# Fitting a nanobody to a Paraburkholderia S4 domain protein

The surface covered by this nanobody was a patch of leucines and methionines bordered by aspartates, spread over helices, strands and loops of an RNA-binding S4 domain-containing protein from Paraburkholderia. All structures and binding outcomes here were computed, with no experiment behind them.

Target sequence: MPNLDFTLTGDYVELHNLLKITGLADSGGSAKMMVADGAVTVDGRVETRKTCKIRAGQVVLLGDTRIAVHEA

Starting nanobody, numbered sequentially rather than by an antibody scheme: QVQLQESGGGLVQPGGSLRLSCAASGFTVSESIMNWVRQAPGEGREWVSSILPGGGKTYYADSVKGRFTIARDNVKNTLYLLMDSLKSDDTAVYYCARLDPSRLVGGRASPSWGQGTQVTVSS

Folding the sequences together gives this model.
């Protein structure tokens, strides 16, 4: 099961941008489609708001891949 | 060792159809996020389609929606792109890609893909 560690550069990152930046979604458009479709969880809950703010200590899941988000 | 080999491209008239194949080894296609991307001459890479692991939800760029179908054969460990109603704007090298989230470059997963297969749509 792949695990990514993402380090914030500020206080948060928007969910769709996190997926694009980490490469889990190939483009911003695909990231937004996947989030809106309910394919992404944040801290174990499905998140459908593409601009949801993701902060340090949170965990995002798409498919079998987990992103652990860390402060700067 | 992850390997991806694209095939099935060619020269086709507008309105024609092609099926692209991507034979994969070193990982299980049905357990990965798989993508088709394309690159026209002098252009950046453009995302075409994705298929998610498990239930296989599919996603398409607006430019190909309704014309292209992403599919996979789990027995053959092979990804497909079924292309119908081809247009000259579809001319590009097509790559299948697996994003490898275990390998980061600047905080980004690095994709694995092969040499690509050329699709040329010309009257």
């Amino acid at each position: 099961m792949p695990n990514l560690d993402f380090t914030l550069t500020g206080d948060y990152v928007e969910l769709h941008n996190l997926l694009k930046i980490t490469g889990l979604a190939d483009s911003g458009g695909s990231a937004k489609m996947m989030v809106a479709d309910g394919a992404v969880t944040v801290d174990g809950r499905v998140e459908t708001r593409k601009t949801c703010k993701i902060r340090a200590g949170q965990v995002v899941l798409l498919g079998d891949t987990r992103i652990a988000v860390h402060e700067a | 060792q992850v390997q991806l080999q694209e095939s099935g491209g060619g020269l086709v008239q507008p309105g024609g159809s092609l099926r692209l194949s991507c034979a994969a080894s070193g990982f299980t296609v049905s357990e990965s996020i798989m993508n088709w991307v394309r690159q026209a001459p002098g252009e950046g890479r453009e995302w075409v389609s994705s298929i998610l692991p498990g239930g296989g939800k599919t996603y398409y760029a607006d430019s190909v929606k309704g014309r292209f179908t992403i599919a996979r054969d789990n027995v053959k460990n092979t990804l497909y792109l079924l292309m119908d109603s081809l247009k000259s704007d579809d001319t590009a090298v097509y790559y299948c890609a697996r994003l490898d989230p275990s390998r980061l470059v600047g905080g980004r997963a690095s994709p694995s893909w092969g040499q690509g297969t050329q699709v040329t749509v010309s009257s």

In the starting model, the binder's CDR1 rested on target L62, CDR2 reached the target helix carrying M33, M34 and D37, and CDR3 covered target P2, L4 and I21 through L24. The binder's framework residue W47 lay against target D26, S30 and M33.

## Trial 1

Against the target, I33->F/L99->I/S110->A made for a far better predicted binder and became the incumbent. Binder I33 had touched only target L62, whereas F33 also reached L24 and T65, suggesting that the ring filled this largely nonpolar patch better. Binder I99 only grazed target G23 and L24, where leucine had packed, and position 110 had no steady contact either way. Binder P101 gained target L24, while P53 eased away from target G63.

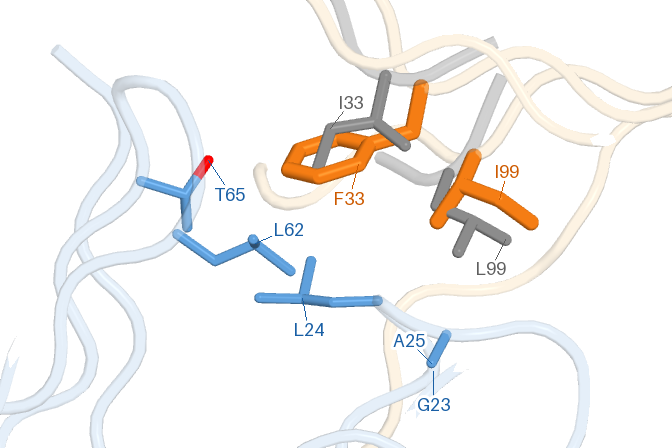
I33->F/L99->I beside target G23, L24, L62 and T65, with old side chains gray, new ones orange and target residues blue. Here and below, any dashes link polar atoms that lie close in one sampled model; a bond that most other predictions lack is treated as absent in the text.

## Trial 2

F33->L/K57->N/I99->L in the binder greatly weakened predicted binding, and no reliable pose emerged. The mutations removed the ring spanning target L24, L62 and T65, along with the positive charge paired with target D37. Either loss could have mattered, as could the return to leucine at binder position 99.

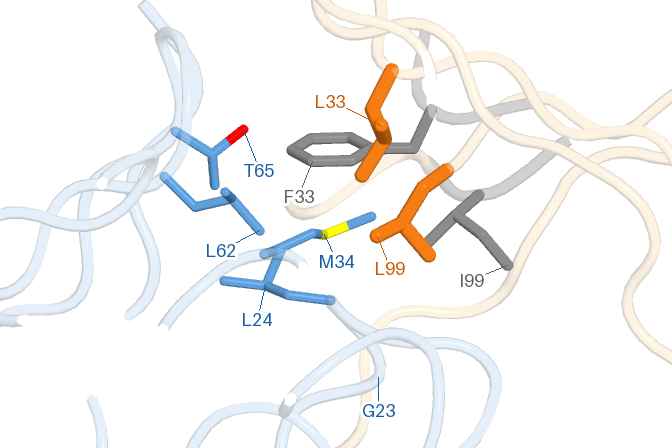
F33->L/I99->L near target G23, L24, M34, L62 and T65.

## Trial 3

P101->M/L104->I, compared with the incumbent, was predicted to reduce affinity sharply. Binder P101 had nestled among target P2, L4, L24 and T65, with binder L104 also against L4. The variant could not be placed with confidence. Proline restricts the backbone, so a flexible methionine may have cost CDR3 its shape.

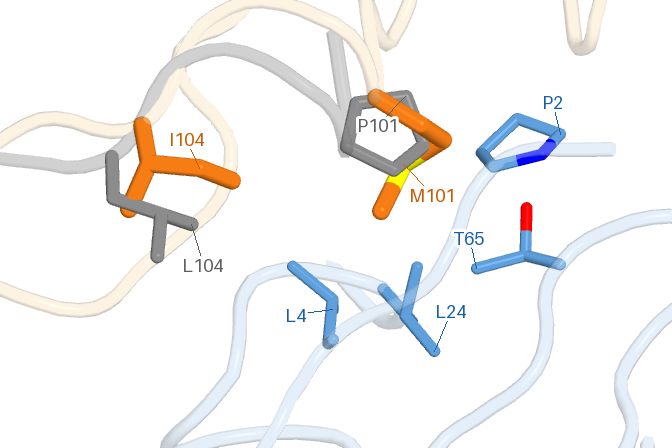
P101->M/L104->I with target P2, L4, L24 and T65.

## Trial 4

With R108->F/A109->L, predicted binding went down steeply. Binder R108 had lain against target T22 and G23, and A109 had shared a backbone hydrogen bond with T22. Such bonds require the main chains to approach closely, which bulky replacements might have hindered, although the pose was too uncertain to tell.

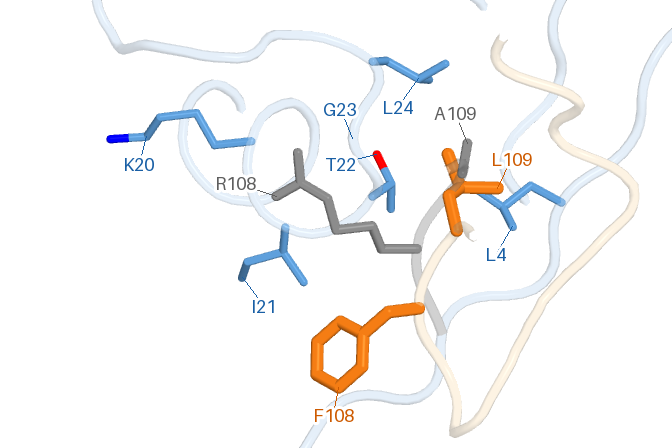
R108->F/A109->L alongside target L4 and K20 through L24.

## Trial 5

For F33->Y/N35->G, modelled binding deteriorated badly relative to the incumbent, leaving no trustworthy pose. Tyrosine added a hydroxyl to the ring that had sat against target L24, L62 and T65, a potential cost if buried without a partner. Binder N35 had only brushed target D26, but glycine could have loosened the nanobody itself.

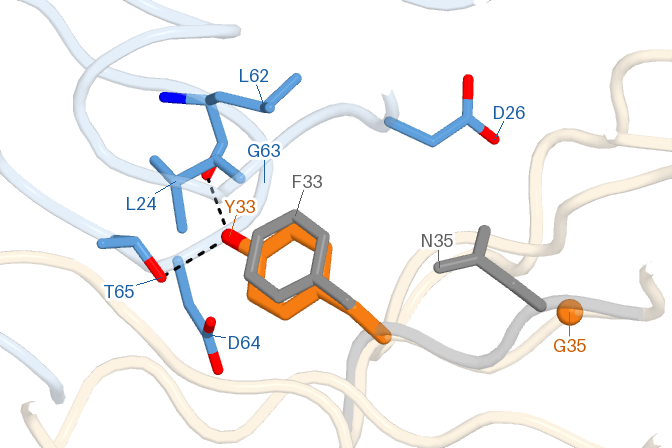
F33->Y/N35->G near target L24, D26, L62 and T65.

## Trial 6

F33->W/I99->L/A109->V made for a much worse binder in the prediction, with no dependable placement on the target. Tryptophan may have fitted poorly where F33 had met target L24, L62 and T65, and branched valine may have disturbed the backbone bond to target T22. Binder I99 had made only faint contact with target G23 and L24.

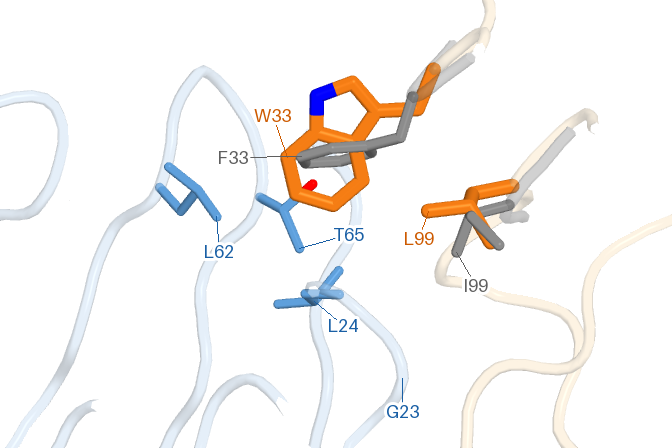
F33->W/I99->L with target G23, L24, L62 and T65.

## Trial 7

L104->S/P111->K in the binder strengthened predicted binding, and both mutations were carried forward. Binder P111 had lacked a steady contact, whereas K111 formed a salt bridge with target D26. That plausibly outweighed the smaller S104 retaining only a light touch on target L4. Packing also appeared between binder W47 and target S27, binder I99 and target L24, and binder S102 and target P2.

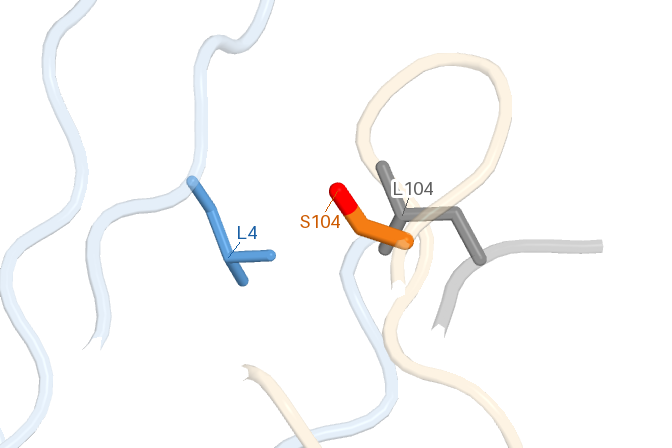
L104->S next to target L4.

## Trial 8

S50->N/G55->D/K57->R was predicted to enhance affinity over the incumbent, and replaced it. Binder R57 kept the salt bridge to target D37, added a hydrogen bond to its backbone and leaned on target A39. Arginine's broad guanidinium group can serve several partners at once, making it a likely, though unisolated, contributor. Binder position 50 still only skimmed target M34, and position 55 still had no steady partner. Binder L52 gained packing against target L62, while W47 lost target S27.

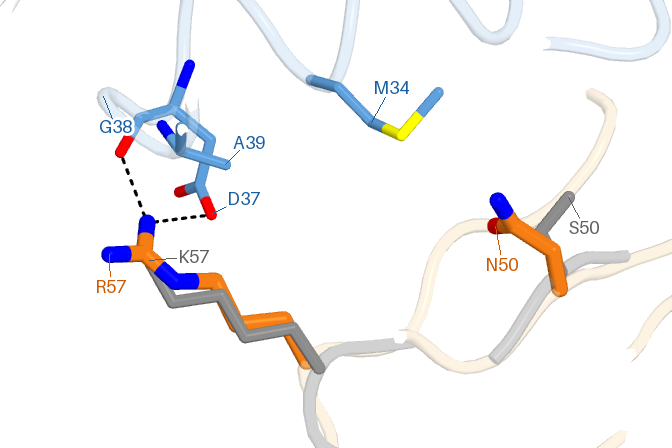
S50->N/K57->R beside target M34, D37, G38 and A39.

## Trial 9

With F33->M/L52->R/Y59->S, computed binding dropped a long way. The binder's new methionine held target L62 but lost L24 and T65, and R52 kept target M34 but lost L62. Binder S59 still hydrogen-bonded to target D37, without tyrosine's packing across the helix. Binder R57 also lost its salt bridge, and P101 lost target L4. Thinner hydrophobic coverage probably explained much of the decline.

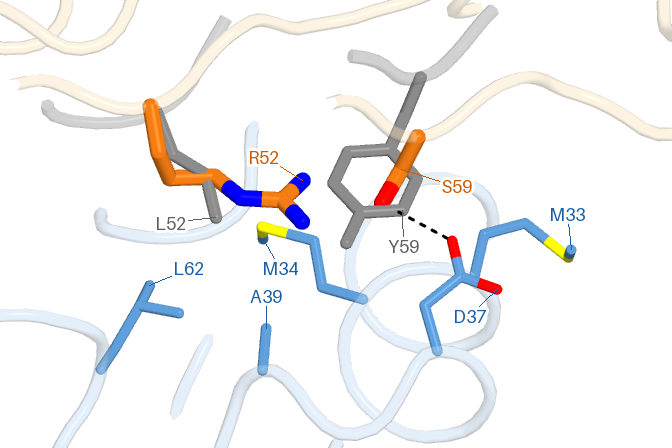
L52->R/Y59->S with target M33, M34, D37, A39 and L62.

## Trial 10

For P53->L/Y59->F/S104->A, predicted binding deteriorated greatly relative to the incumbent. Binder F59 kept the ring contacts and added target A39, but had no hydroxyl to bond with D37. Binder L52 lost target M34, and S102 lost target P2. Meanwhile, binder L53 gained target P2 and a backbone bond with D64, and A104 settled against target L4. The missing hydroxyl was a reasonable suspect, but these mixed changes did not explain so large a fall.

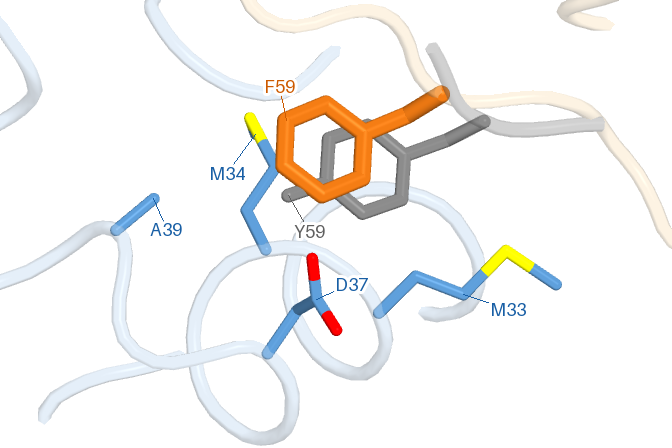
Y59->F beside target M33, M34, D37 and A39.

## Trial 11

Against the target, S30->R/F33->W/I99->P made for a far poorer predicted binder. Binder W33 retained target L24 and L62 but lost T65, and P99 scarcely reached target G23 and L24. Binder L52 came off target M34 and L62, perhaps because the larger ring shifted the neighbouring loop. Binder position 30 had no stable contact before or after.

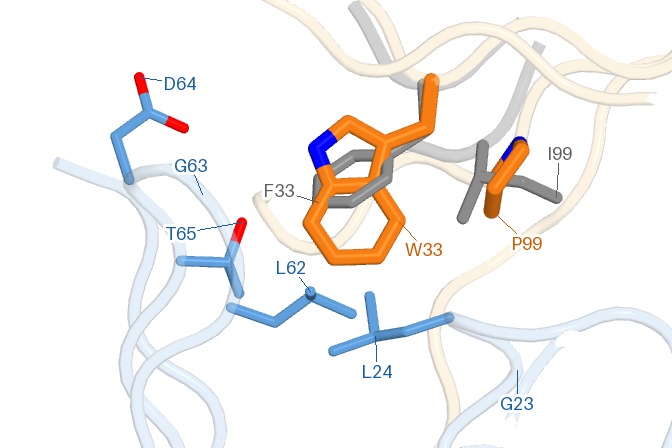
F33->W/I99->P among target G23, L24 and L62 through T65.

## Trial 12

F33->L/S102->R/A109->S in the binder severely weakened modelled binding. Binder L33 reached only target L24, giving up L62 and T65, and binder L52 lost target M34. Binder R102 still met target P2, and S109 added a hydrogen bond to the target T22 backbone while keeping the existing one. The extra bond apparently could not repay the lost packing.

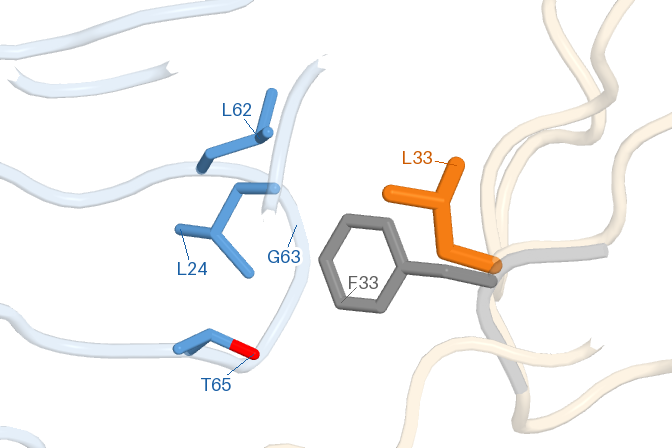
F33->L with target L24, L62, G63 and T65.

## Trial 13

P101->L/L52->T/G107->L, compared with the incumbent, was expected to reduce affinity greatly, and gave no convincing pose. Binder L52 had bridged target M34 and L62, a long reach for threonine, and P101 had sat among target P2, L4, L24 and T65. Binder G107 had skirted target L4, D5 and T22, possibly leaving little room for leucine.

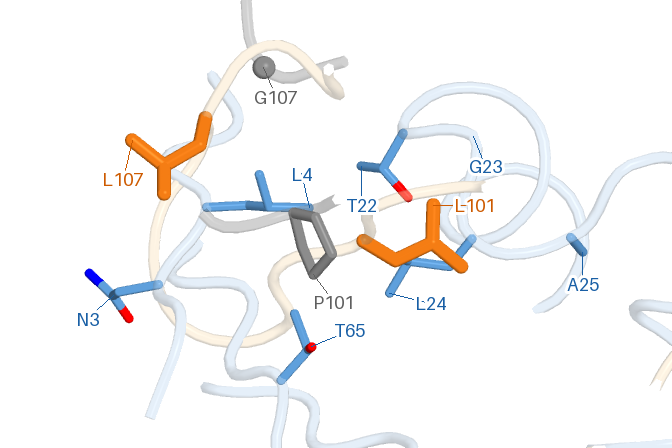
P101->L/G107->L laid onto the earlier design's pose, near target L4, T22, L24 and T65.

## Trial 14

With P53->T/I99->R/R108->M, predicted binding went down. Binder R99 met target G23 instead of L24, consistent with a charged side chain suiting that leucine poorly. Binder M108 kept target T22 but lost the packing and backbone hydrogen bond at I21. Binder P101 slipped off target L4 and L24, and S102 off target P2. New hydrogen bonds from binder T53 and G54 to target D64 seemingly fell short of compensating.

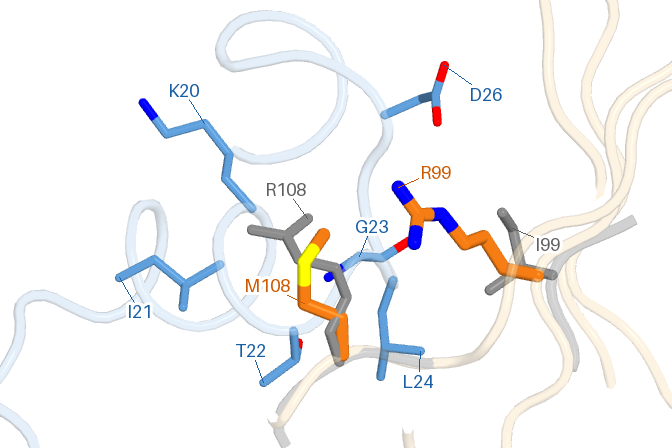
I99->R/R108->M alongside target K20 through L24 and D26.

## Trial 15

For P53->A/Y59->I/G107->K, computed binding deteriorated sharply against the incumbent, and the pose was unresolved. Isoleucine offered neither the flat ring that had covered target M33, M34 and D37 nor the hydroxyl that had bonded to D37. Binder P53 and G107 had made only glancing contacts, but replacing proline and glycine could have reshaped their loops.

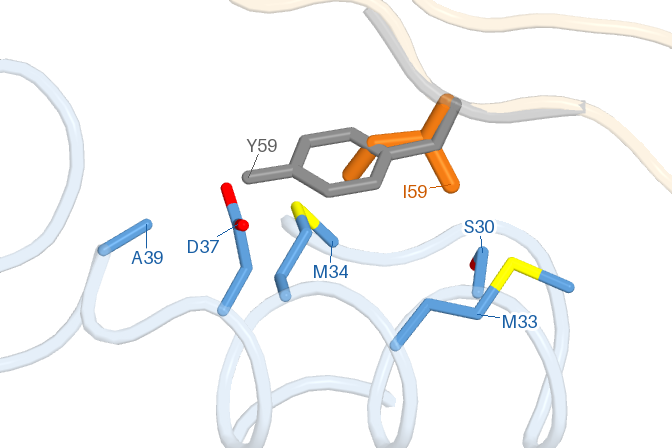
Y59->I laid onto the earlier design's pose, beside target S30, M33, M34, D37 and A39.

## Trial 16

N50->S/R57->S/I99->L made for a much worse predicted binder, without a credible pose. Serine lacked the charge and reach with which binder R57 had engaged target D37 and A39, while N50 had hardly met target M34. Binder I99 had rested on target L24. Leucine there had allowed a pose in the starting design, so it could not simply be blamed.

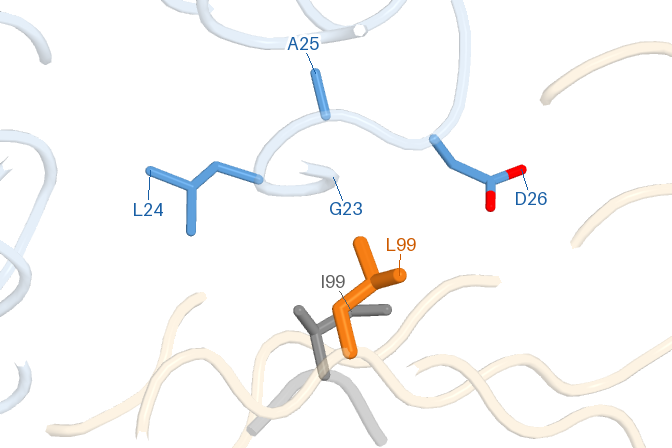
I99->L near target G23, L24, A25 and D26.

## The final design and what the target wants

The best design came from trial 8 and was predicted to bind far better than the start. It carried I33->F/S50->N/G55->D/K57->R/L99->I/L104->S/S110->A/P111->K.

Final sequence: QVQLQESGGGLVQPGGSLRLSCAASGFTVSESFMNWVRQAPGEGREWVSNILPGDGRTYYADSVKGRFTIARDNVKNTLYLLMDSLKSDDTAVYYCARIDPSRSVGGRAAKSWGQGTQVTVSS

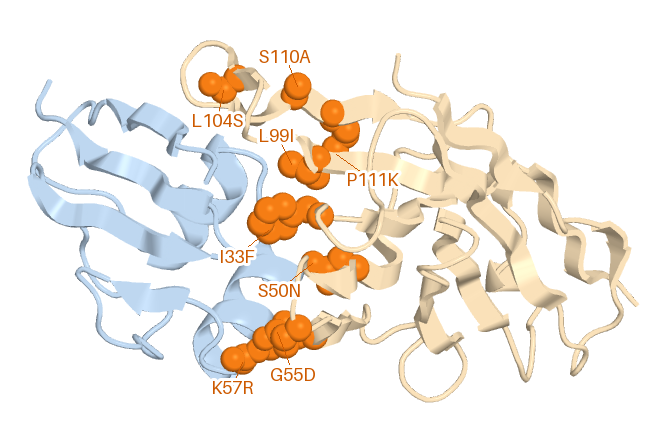
The whole final complex, with the target pale blue, the binder pale orange and side chains that differ from the start as orange spheres.

Mutations always came in groups, so preferences at single positions remained inferences. The predictions favored a closely fitted hydrophobic centre: phenylalanine at binder position 33 across target L24, L62 and T65, leucine at 52 between target M34 and L62, isoleucine at 99 on target L24, and proline at 101 by target P2 and L4. Binder W47 covered target D26, S30 and M33 but was never varied.

Around that centre, they favored partners for the target's aspartates, with binder R57 and Y59 at D37 and binder K111 at D26. Tyrosine supplied both a hydrogen bond and a ring over the target's methionines. Binder R108 and a small A109 held the target backbone at I21 and T22.

The designs they disfavored included those that replaced binder F33, even with another aromatic, made position 52 polar, removed the charge at 57, gave up Y59 or P101, or added bulk at 107 or 109. Extra hydrogen bonds to target D64 or T22 did not rescue designs that lost packing elsewhere, so the predictions favored adding polar contacts only while the hydrophobic centre stayed intact.